Biochemist: The target is a DUF306 domain-containing protein from Tenacibaculum, possibly just one domain of it: MRYLILLFTISICFSCKSEPKYPHFLIGKWKRIDEDSTKTTFEVWNDDLSGMGYSLKDKDTIFKETLNITLIKGSPYFQVTGVNQEPTLFDITSLTEKSMVCKNEQNDFPKEISYRMEEGKLKAKVANEDFAIDFVFEKIH
The binder is a 70-residue minibinder, and it starts as: ESEEEEAERLLEEYLERLREKGFSEEDLEEYRRAYLAFFNSPMPTFDPAIYERFYESFEAKLARRRAAAQ

Computed backbone of the complex, before any changes:
């Protein structure tokens, strides 16, 4: 009976922590480091969780997409919009302080987009059941 | 040549490689659909080396399926 007070205080510490509602770990400007020197790829996330992915080749923008965390009926979704394309929505199936997994089984590719912080780097993956592309980013702002 | 034009030309080359390996027209249409979905996916750049890896992965799947059907 004398040791119950100590266990109670440990329990209170665990109850103060909850999983995040939004992927705030993405906020910043990220430069891809696992690509050849002919291309430079950035992913930028603003404080309002709007963002952009883009690539440069010889100073020209050769790729651009808009990224958002979008609310639909109060639930957050990961939305990706290419230039002159319809938005694609991904369900956020996992979210922690350092990771997010997004899925859309209606797509042929990708069916999964995921992000995680690992050793101070942002690692991303786009995949389906057969094929995956991995990205490693460093923060520059 | 635009990336869209290059991607279409590569698609036709990959379809011909599958045809030369004796895959069915149904298999070729499956590849075409997957290829176009991959080209239109949210990825930062067109890279022919990545598309070669995509082809190799898909062809290996078709080959395993054909072998399993025998």
């Amino acid at each position: 009976m004398r040791y119950l007070i100590l266990l109670f205080t440990i329990s209170i510490c665990f109850s103060c922590k909850s999983e995040p509602k939004y992927p705030h770990f993405l906020i910043g400007k990220w430069k891809r480091i696992d690509e050849d020197s002919t291309k430079t790829t950035f992913e930028v996330w603003n404080d309002d969780l709007s963002g952009m992915g883009y690539s440069l080749k010889d100073k020209d923008t050769i790729f651009k997409e808009t990224l958002n965390i979008t609310l639909i009926k109060g639930s957050p979704y990961f939305q990706v919009t290419g230039v002159n394309q319809e938005p694609t929505l991904f369900d956020i199936t996992s979210l922690t302080e350092k990771s997010m997994v997004c899925k859309n089984e209606q797509n042929d590719f990708p069916k999964e987009i995921s992000y995680r912080m690992e050793e101070g780097k942002l690692k991303a993956k786009v995949a389906n059941e057969d094929f995956a592309i991995d990205f490693v980013f460093e923060k520059i702002h | 040549e635009s990336e869209e034009e290059e991607a279409e030309r590569l698609l036709e080359e990959y379809l011909e490689r599958l045809r030369e390996k004796g895959f069915s027209e149904e298999d070729l249409e499956e590849y075409r659909r997957a290829y176009l979905a991959f080209f239109n996916s949210p990825m930062p750049t067109f890279d022919p080396a990545i598309y070669e890896r995509f082809y190799e992965s898909f062809e290996a799947k078709l080959a395993r399926r054909r072998a399993a059907a025998q």
Where do the two meet?

Structural biologist: On the target, mostly at a strand surface rich in hydrophobic residues, including Phe63, Val80, Ile113, Phe131, Ile133 and Phe135. Acidic residues sit among and around them: Glu43, Glu65, Asp108 and Asp130. The binder is helical, and it uses helix 2, helix 3 and the loop between them. In the starting model, binder Phe38 lies against target Phe109, Phe131 and Ile133, the loop from Ser41 to Phe46 crosses the strands, and binder Lys61 forms a salt bridge with target Asp130. Everything here, structures and gains or losses alike, is a computational estimate, not a measurement.

Biochemist: Round one changes the middle of that loop. Does M43K hurt the binder's binding?

Structural biologist: Yes, it is predicted to hurt binding badly, so the starting design stays the best design so far. Met43 rests on target Ile133 in the starting model. With Lys43 the model finds no placement it can trust, so there are no new contacts to interpret, and the cause stays open.

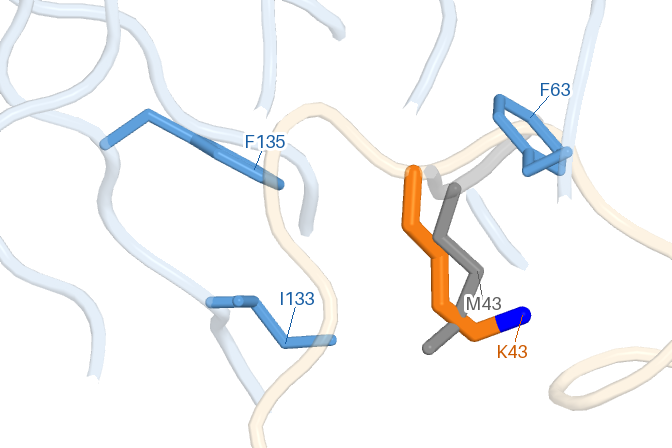
Close-up of M43K laid onto the earlier design's pose, with the old side chain in gray, the new one in orange and target residues Phe63, Ile133 and Phe135 in blue. Only one of the repeated predictions is pictured each time, with dashes for its possible hydrogen bonds; the text counts only contacts that most of the models share.

Biochemist: Next, helix 3. Tell me what S57T does to affinity for the target.

Structural biologist: It raises the predicted affinity, and T57 is carried forward. Ser57 uses its side chain to hydrogen-bond the backbone of target Asp130. Thr57 is modelled against target Phe131 instead. Threonine keeps the hydroxyl and adds a methyl group, so the likely benefit is a little more hydrophobic contact with that phenylalanine.

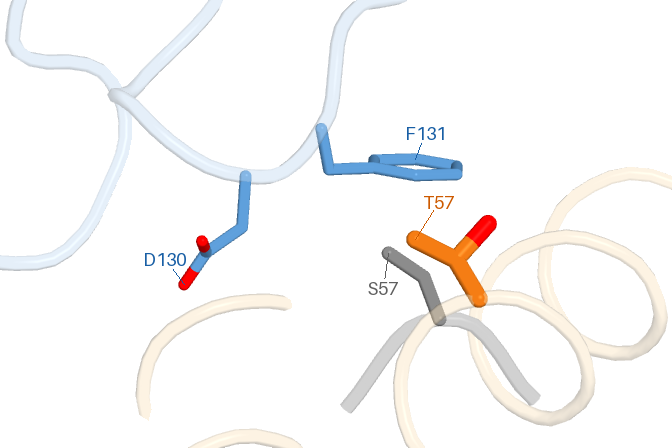
Close-up of S57T, with target residues Asp130 and Phe131.

Biochemist: Back to the loop. Quick sanity check on P44V: gain, loss, or wash?

Structural biologist: A predicted gain, and V44 joins the best design so far. Pro44 touches target Phe63. Val44 turns to target Phe109 and Ile133, while binder Thr45 takes up contact with Phe63 and the side chain of binder Ser41 hydrogen-bonds the backbone of Phe109. My inference is that valine, also hydrophobic, lets the loop cover more of the surface.

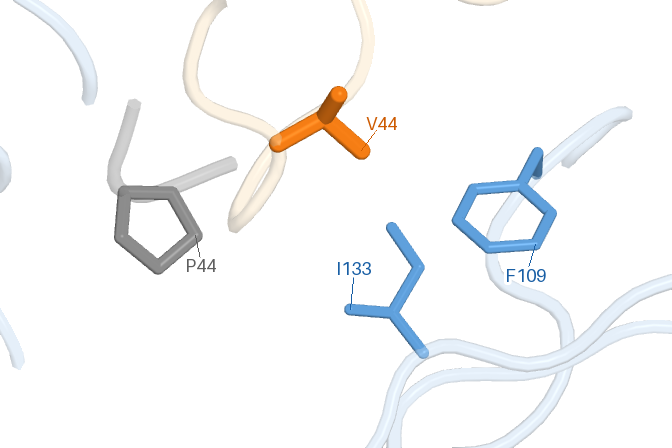
Close-up of P44V, with the old binder laid onto the new pose and target residues Phe109 and Ile133.

Biochemist: The background now has T57 and V44, so M43K comes up again. Does it strengthen how the binder holds onto the target?

Structural biologist: No, binding is predicted to get weaker, and Met43 stays. This time there is a pose to read. Met43 makes a backbone hydrogen bond to target Glu65 and lies against Val80, Ile113 and Val126. Lys43 keeps the backbone bond, adds salt bridges to target Glu43 and Glu65 and hydrogen-bonds Tyr115. It gives up Val80, and binder Ser41 loses its bond to the Phe109 backbone. On paper that looks like a fair trade, so the contacts don't really account for the drop.

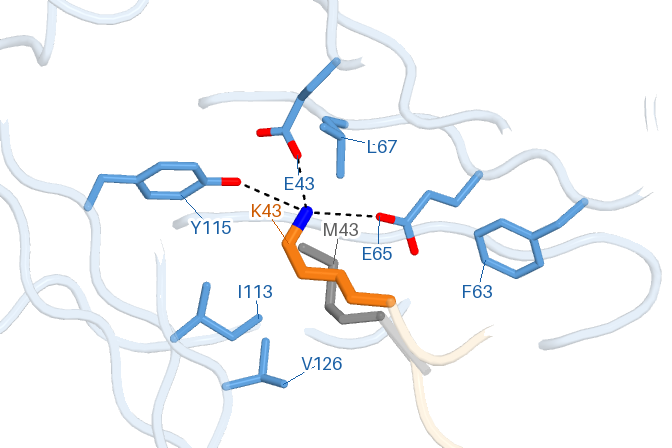
Close-up of M43K, with target residues Glu43, Phe63, Glu65, Leu67, Ile113, Tyr115 and Val126.

Biochemist: Now the end of helix 2. Does the F38L variant outperform the running best at binding?

Structural biologist: Yes, it is predicted to outperform, and L38 is carried forward. Phe38 touches target Phe109, Phe131 and Ile133; Leu38 keeps the two phenylalanines and lets go of Ile133. Fewer contacts can't explain a gain. Perhaps the smaller side chain simply fits with less crowding, but that is a guess.

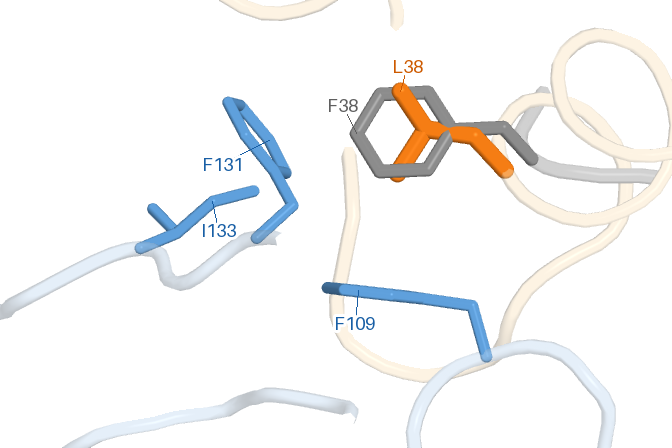
Close-up of F38L, with target residues Phe109, Phe131 and Ile133.

Biochemist: Same position, different chemistry. Does L38K hurt the binder's binding?

Structural biologist: Yes, the predicted loss is large, and Leu38 stays. Leu38 sits on target Phe109 and Phe131, and with Lys38 the model no longer settles on a dependable pose. The probable reason is that a charged group is a poor replacement for a hydrophobic one facing two phenylalanines.

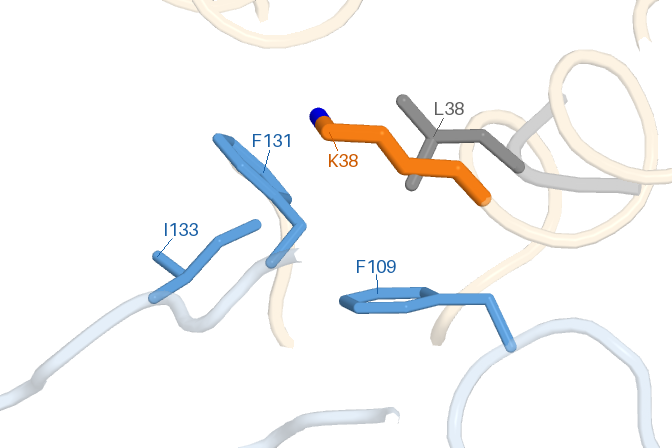
Close-up of L38K, with target residues Phe109, Phe131 and Ile133.

Biochemist: Position 43 again, this time trimmed. Tell me what M43A does to affinity for the target.

Structural biologist: It leaves predicted affinity about where it was, so Met43 is kept. Met43 has its backbone bond to target Glu65 and its contacts with Val80, Ile113 and Val126. Ala43 only grazes Glu65, Val126 and Phe135. Elsewhere, the backbone of binder Asn40 picks up a hydrogen bond to target Gln85, and binder Pro42 trades Pro110 for Gly82. Those shifts may make up for the lost methionine contacts.

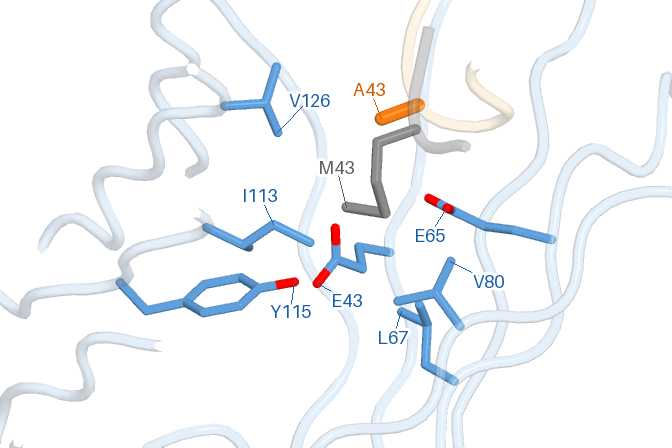
Close-up of M43A, with target residues Glu43, Glu65, Leu67, Val80, Ile113, Tyr115 and Val126.

Biochemist: Two residues along the loop, quick sanity check on T45N: gain, loss, or wash?

Structural biologist: A wash, by prediction, and Thr45 stays. Thr45 rests on target Phe63. Asn45 does too, and adds a hydrogen bond to target Ser55. An extra polar contact at a surface can be cancelled by the cost of giving up water, which may be the case here.

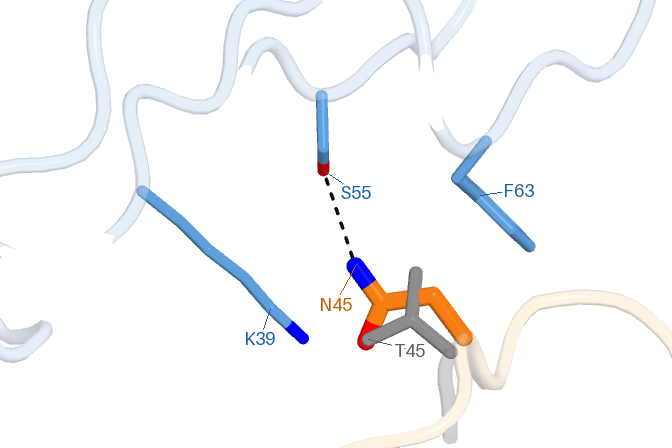
Close-up of T45N, with target residues Lys39, Ser55 and Phe63.

Biochemist: Position 38 is now leucine, and M43K is tried once more. Does it strengthen how the binder holds onto the target?

Structural biologist: Yes, it is now predicted to strengthen binding, and K43 is carried forward. Lys43 again forms salt bridges with target Glu43 and Glu65, keeps the backbone bond to Glu65 and hydrogen-bonds Tyr115. It also lies along Tyr115, Val126 and Phe135. Binder Pro42 gains Ile113, while Leu38 loses Phe131. The same salt bridges appeared in the round where this mutation lost, so they can't be the whole story. The only change in the background since then is F38L, which suggests that lysine's value depends on its surroundings.

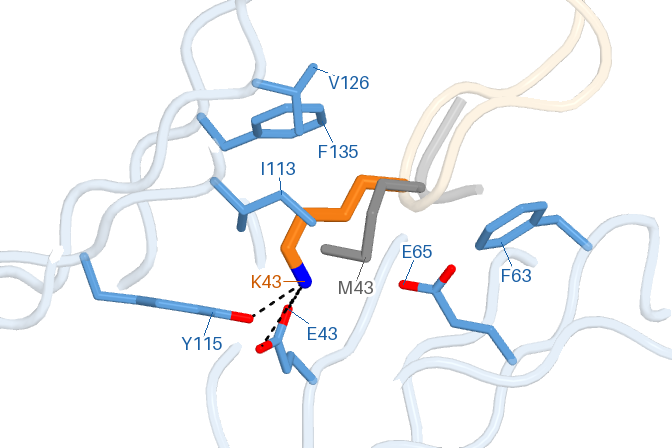
Close-up of M43K, with target residues Glu43, Phe63, Glu65, Ile113, Tyr115, Val126 and Phe135.

Biochemist: Out to helix 1. Does the E3D variant outperform the running best at binding?

Structural biologist: No, the two are predicted to perform alike, and Glu3 stays. Glu3 has only a marginal contact with target Ile62. Asp3 is modelled in a salt bridge with target Lys57, but binder Lys61 loses its packing against target Asp130. One change may offset the other.

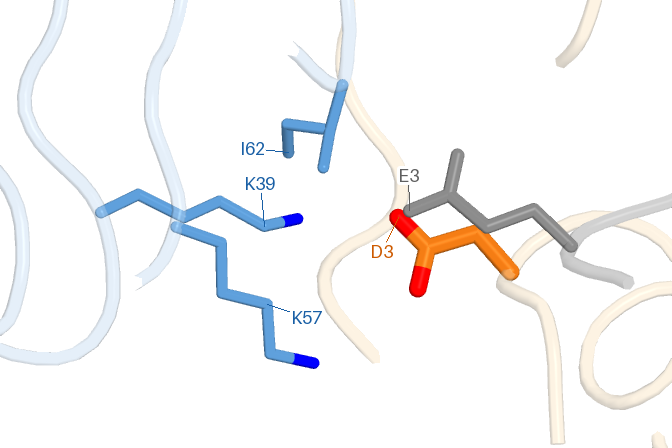
Close-up of E3D, with target residues Lys39, Lys57 and Ile62.

Biochemist: That brings up Lys61 itself, on helix 3. Does K61E hurt the binder's binding?

Structural biologist: Yes, it is predicted to hurt, so Lys61 stays. Lys61 lies against target Asp130 and forms a salt bridge with it. Glu61 keeps no lasting contact with the target. The simple reading is charge: lysine attracts an aspartate, and glutamate repels it.

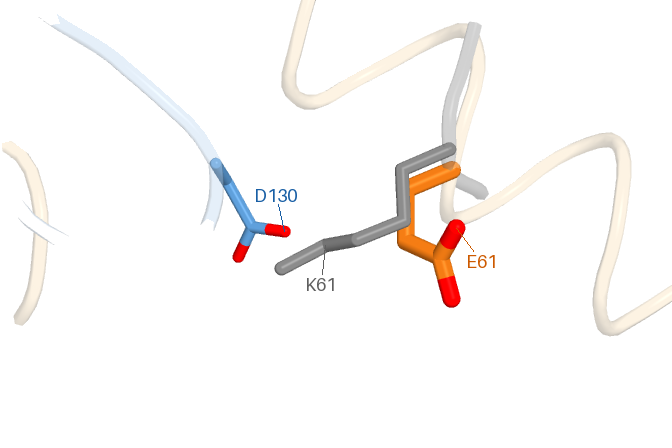
Close-up of K61E, with target residue Asp130.

Biochemist: Still on helix 3, tell me what F54Y does to affinity for the target.

Structural biologist: Predicted affinity is essentially unchanged, and Phe54 stays. Both Phe54 and Tyr54 lie against target Phe131. Tyrosine keeps the aromatic ring, which is probably what matters, and its added hydroxyl finds no new partner.

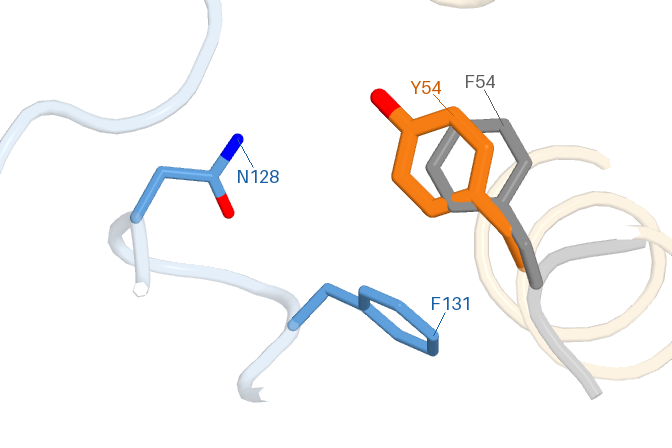
Close-up of F54Y, with target residues Asn128 and Phe131.

Biochemist: Now the loop residue just before Lys43. Quick sanity check on P42I: gain, loss, or wash?

Structural biologist: A predicted loss, so Pro42 stays. Pro42 touches target Val80, Phe90, Pro110 and Ile113. Ile42 keeps the first three and drops Ile113. Its neighbour Lys43 moves onto Ile113 and gives up its packing on Tyr115 and Phe135. Isoleucine is just as hydrophobic, so greasiness alone isn't enough here; proline's rigidity may help hold the loop in place.

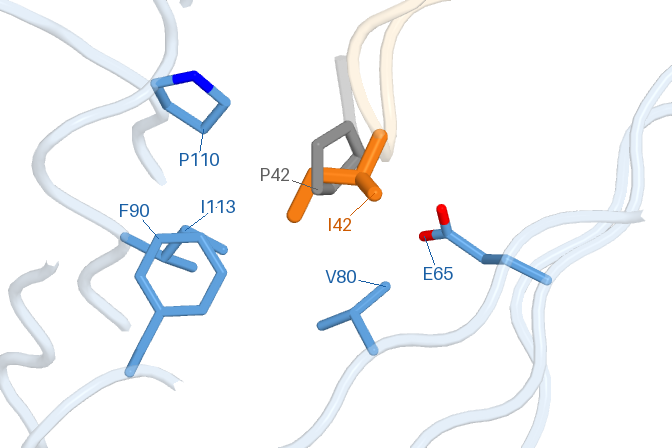
Close-up of P42I, with target residues Glu65, Val80, Phe90, Pro110 and Ile113.

Biochemist: Over to helix 2. Does R33M strengthen how the binder holds onto the target?

Structural biologist: No, binding is predicted to stay roughly where it was, and Arg33 is kept. Arg33 had a salt bridge with target Asp108 in the starting model, but in the best design so far it is only loosely near that residue. Met33 has no stable contact at all. With so little there to lose, a flat result makes sense.

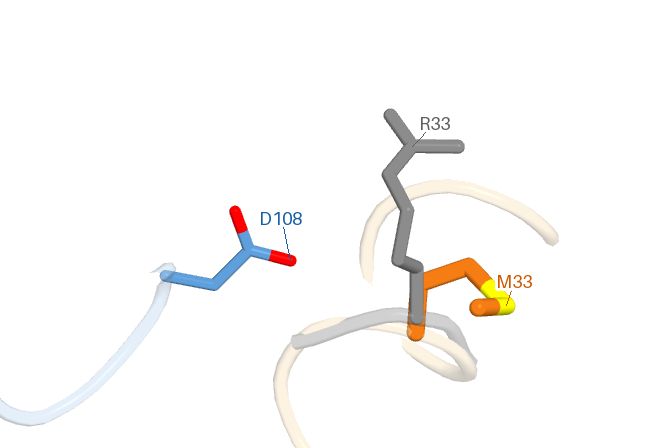
Close-up of R33M, with target residue Asp108.

Biochemist: Position 42 again, with the side chain removed. Does the P42G variant outperform the running best at binding?

Structural biologist: No, it is predicted to underperform by a wide margin, and Pro42 stays. The contacts with target Val80, Phe90, Pro110 and Ile113 all go, leaving Gly42 with a faint brush against Phe63 and Glu65. Lys43 again loses its packing on Tyr115 and Phe135. Glycine offers neither hydrophobic surface nor stiffness, which fits a bigger drop than isoleucine's.

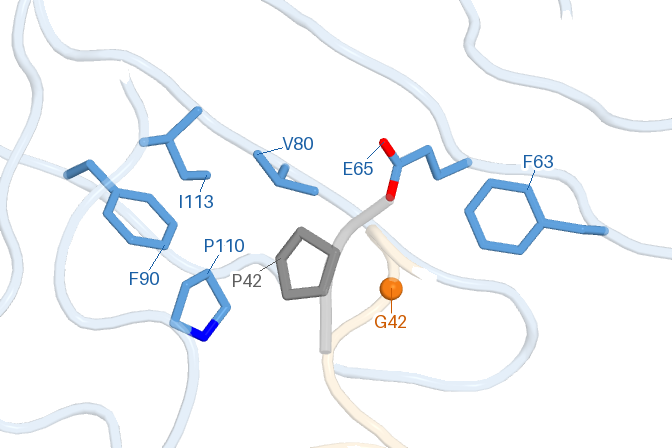
Close-up of P42G, with target residues Phe63, Glu65, Val80, Phe90, Pro110 and Ile113.

Biochemist: And position 54 with a charge. Does F54E hurt the binder's binding?

Structural biologist: Yes, severely, according to the prediction, and Phe54 stays. Phe54 covers target Phe131; with Glu54 the model gives no pose worth trusting. Tyrosine was tolerated here and glutamate is not, which suggests the spot needs an aromatic, or at least hydrophobic, side chain rather than a charged one.

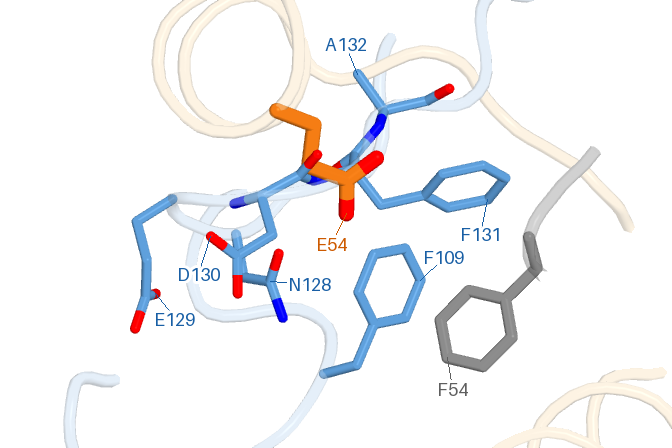
Close-up of F54E laid onto the earlier design's pose, with target residues Phe109, Asn128, Glu129, Asp130, Phe131 and Ala132.

Biochemist: One more at position 43. Tell me what K43P does to affinity for the target.

Structural biologist: It lowers predicted affinity sharply, so Lys43 stays. Pro43 touches target Phe63 and Val126, but the salt bridges to Glu43 and Glu65, the hydrogen bond to Tyr115 and the backbone bond to Glu65 are all gone. Binder Pro42 also loses Phe90 and Ile113. Proline has no charge to offer the two glutamates, a likely part of the loss.

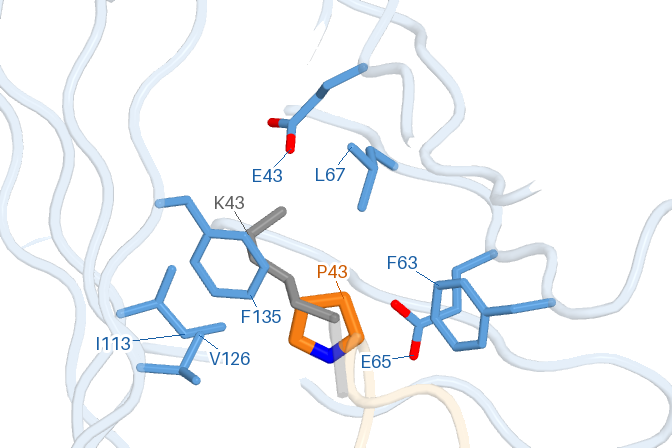
Close-up of K43P, with target residues Glu43, Phe63, Glu65, Leu67, Ile113, Val126 and Phe135.

Biochemist: So which design comes out on top?

Structural biologist: The one carrying F38L, M43K, P44V and S57T, predicted to bind far better than the starting design: ESEEEEAERLLEEYLERLREKGFSEEDLEEYRRAYLALFNSPKVTFDPAIYERFYETFEAKLARRRAAAQ

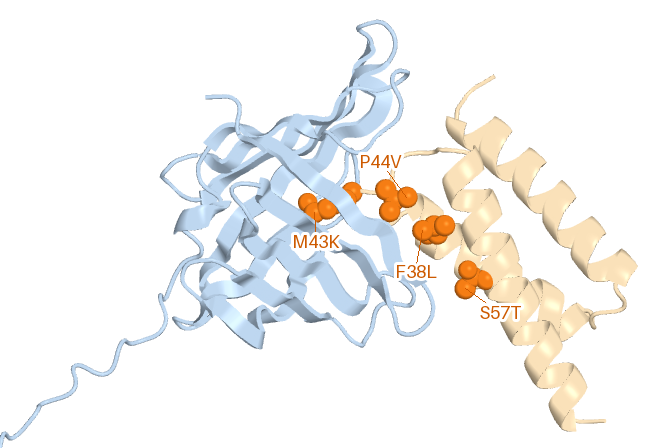
The whole final complex, with the target in pale blue, the binder in pale orange and the side chains that differ from the start as orange spheres.

Biochemist: What does this target want from a binder?

Structural biologist: The predictions favor a hydrophobic core with positive charge placed where the target is acidic. On helix 3, keep an aromatic at 54 over target Phe131, threonine at 57 beside it, and lysine at 61 for Asp130; an acid at 54 or 61 is predicted to cost binding. At 38, use a hydrophobic residue, with leucine ahead of phenylalanine, and avoid lysine.

In the loop, keep proline at 42, since both isoleucine and glycine lose ground, and prefer valine to proline at 44. Position 43 needs the most care. Lysine can reach Glu43 and Glu65, yet it is predicted to help only once leucine is at 38, and why remains unclear. Alanine roughly matched methionine there, while proline did badly in place of lysine. Positions 3, 33 and 45 look tolerant of the single swaps tried, so they are less promising places to look for gains.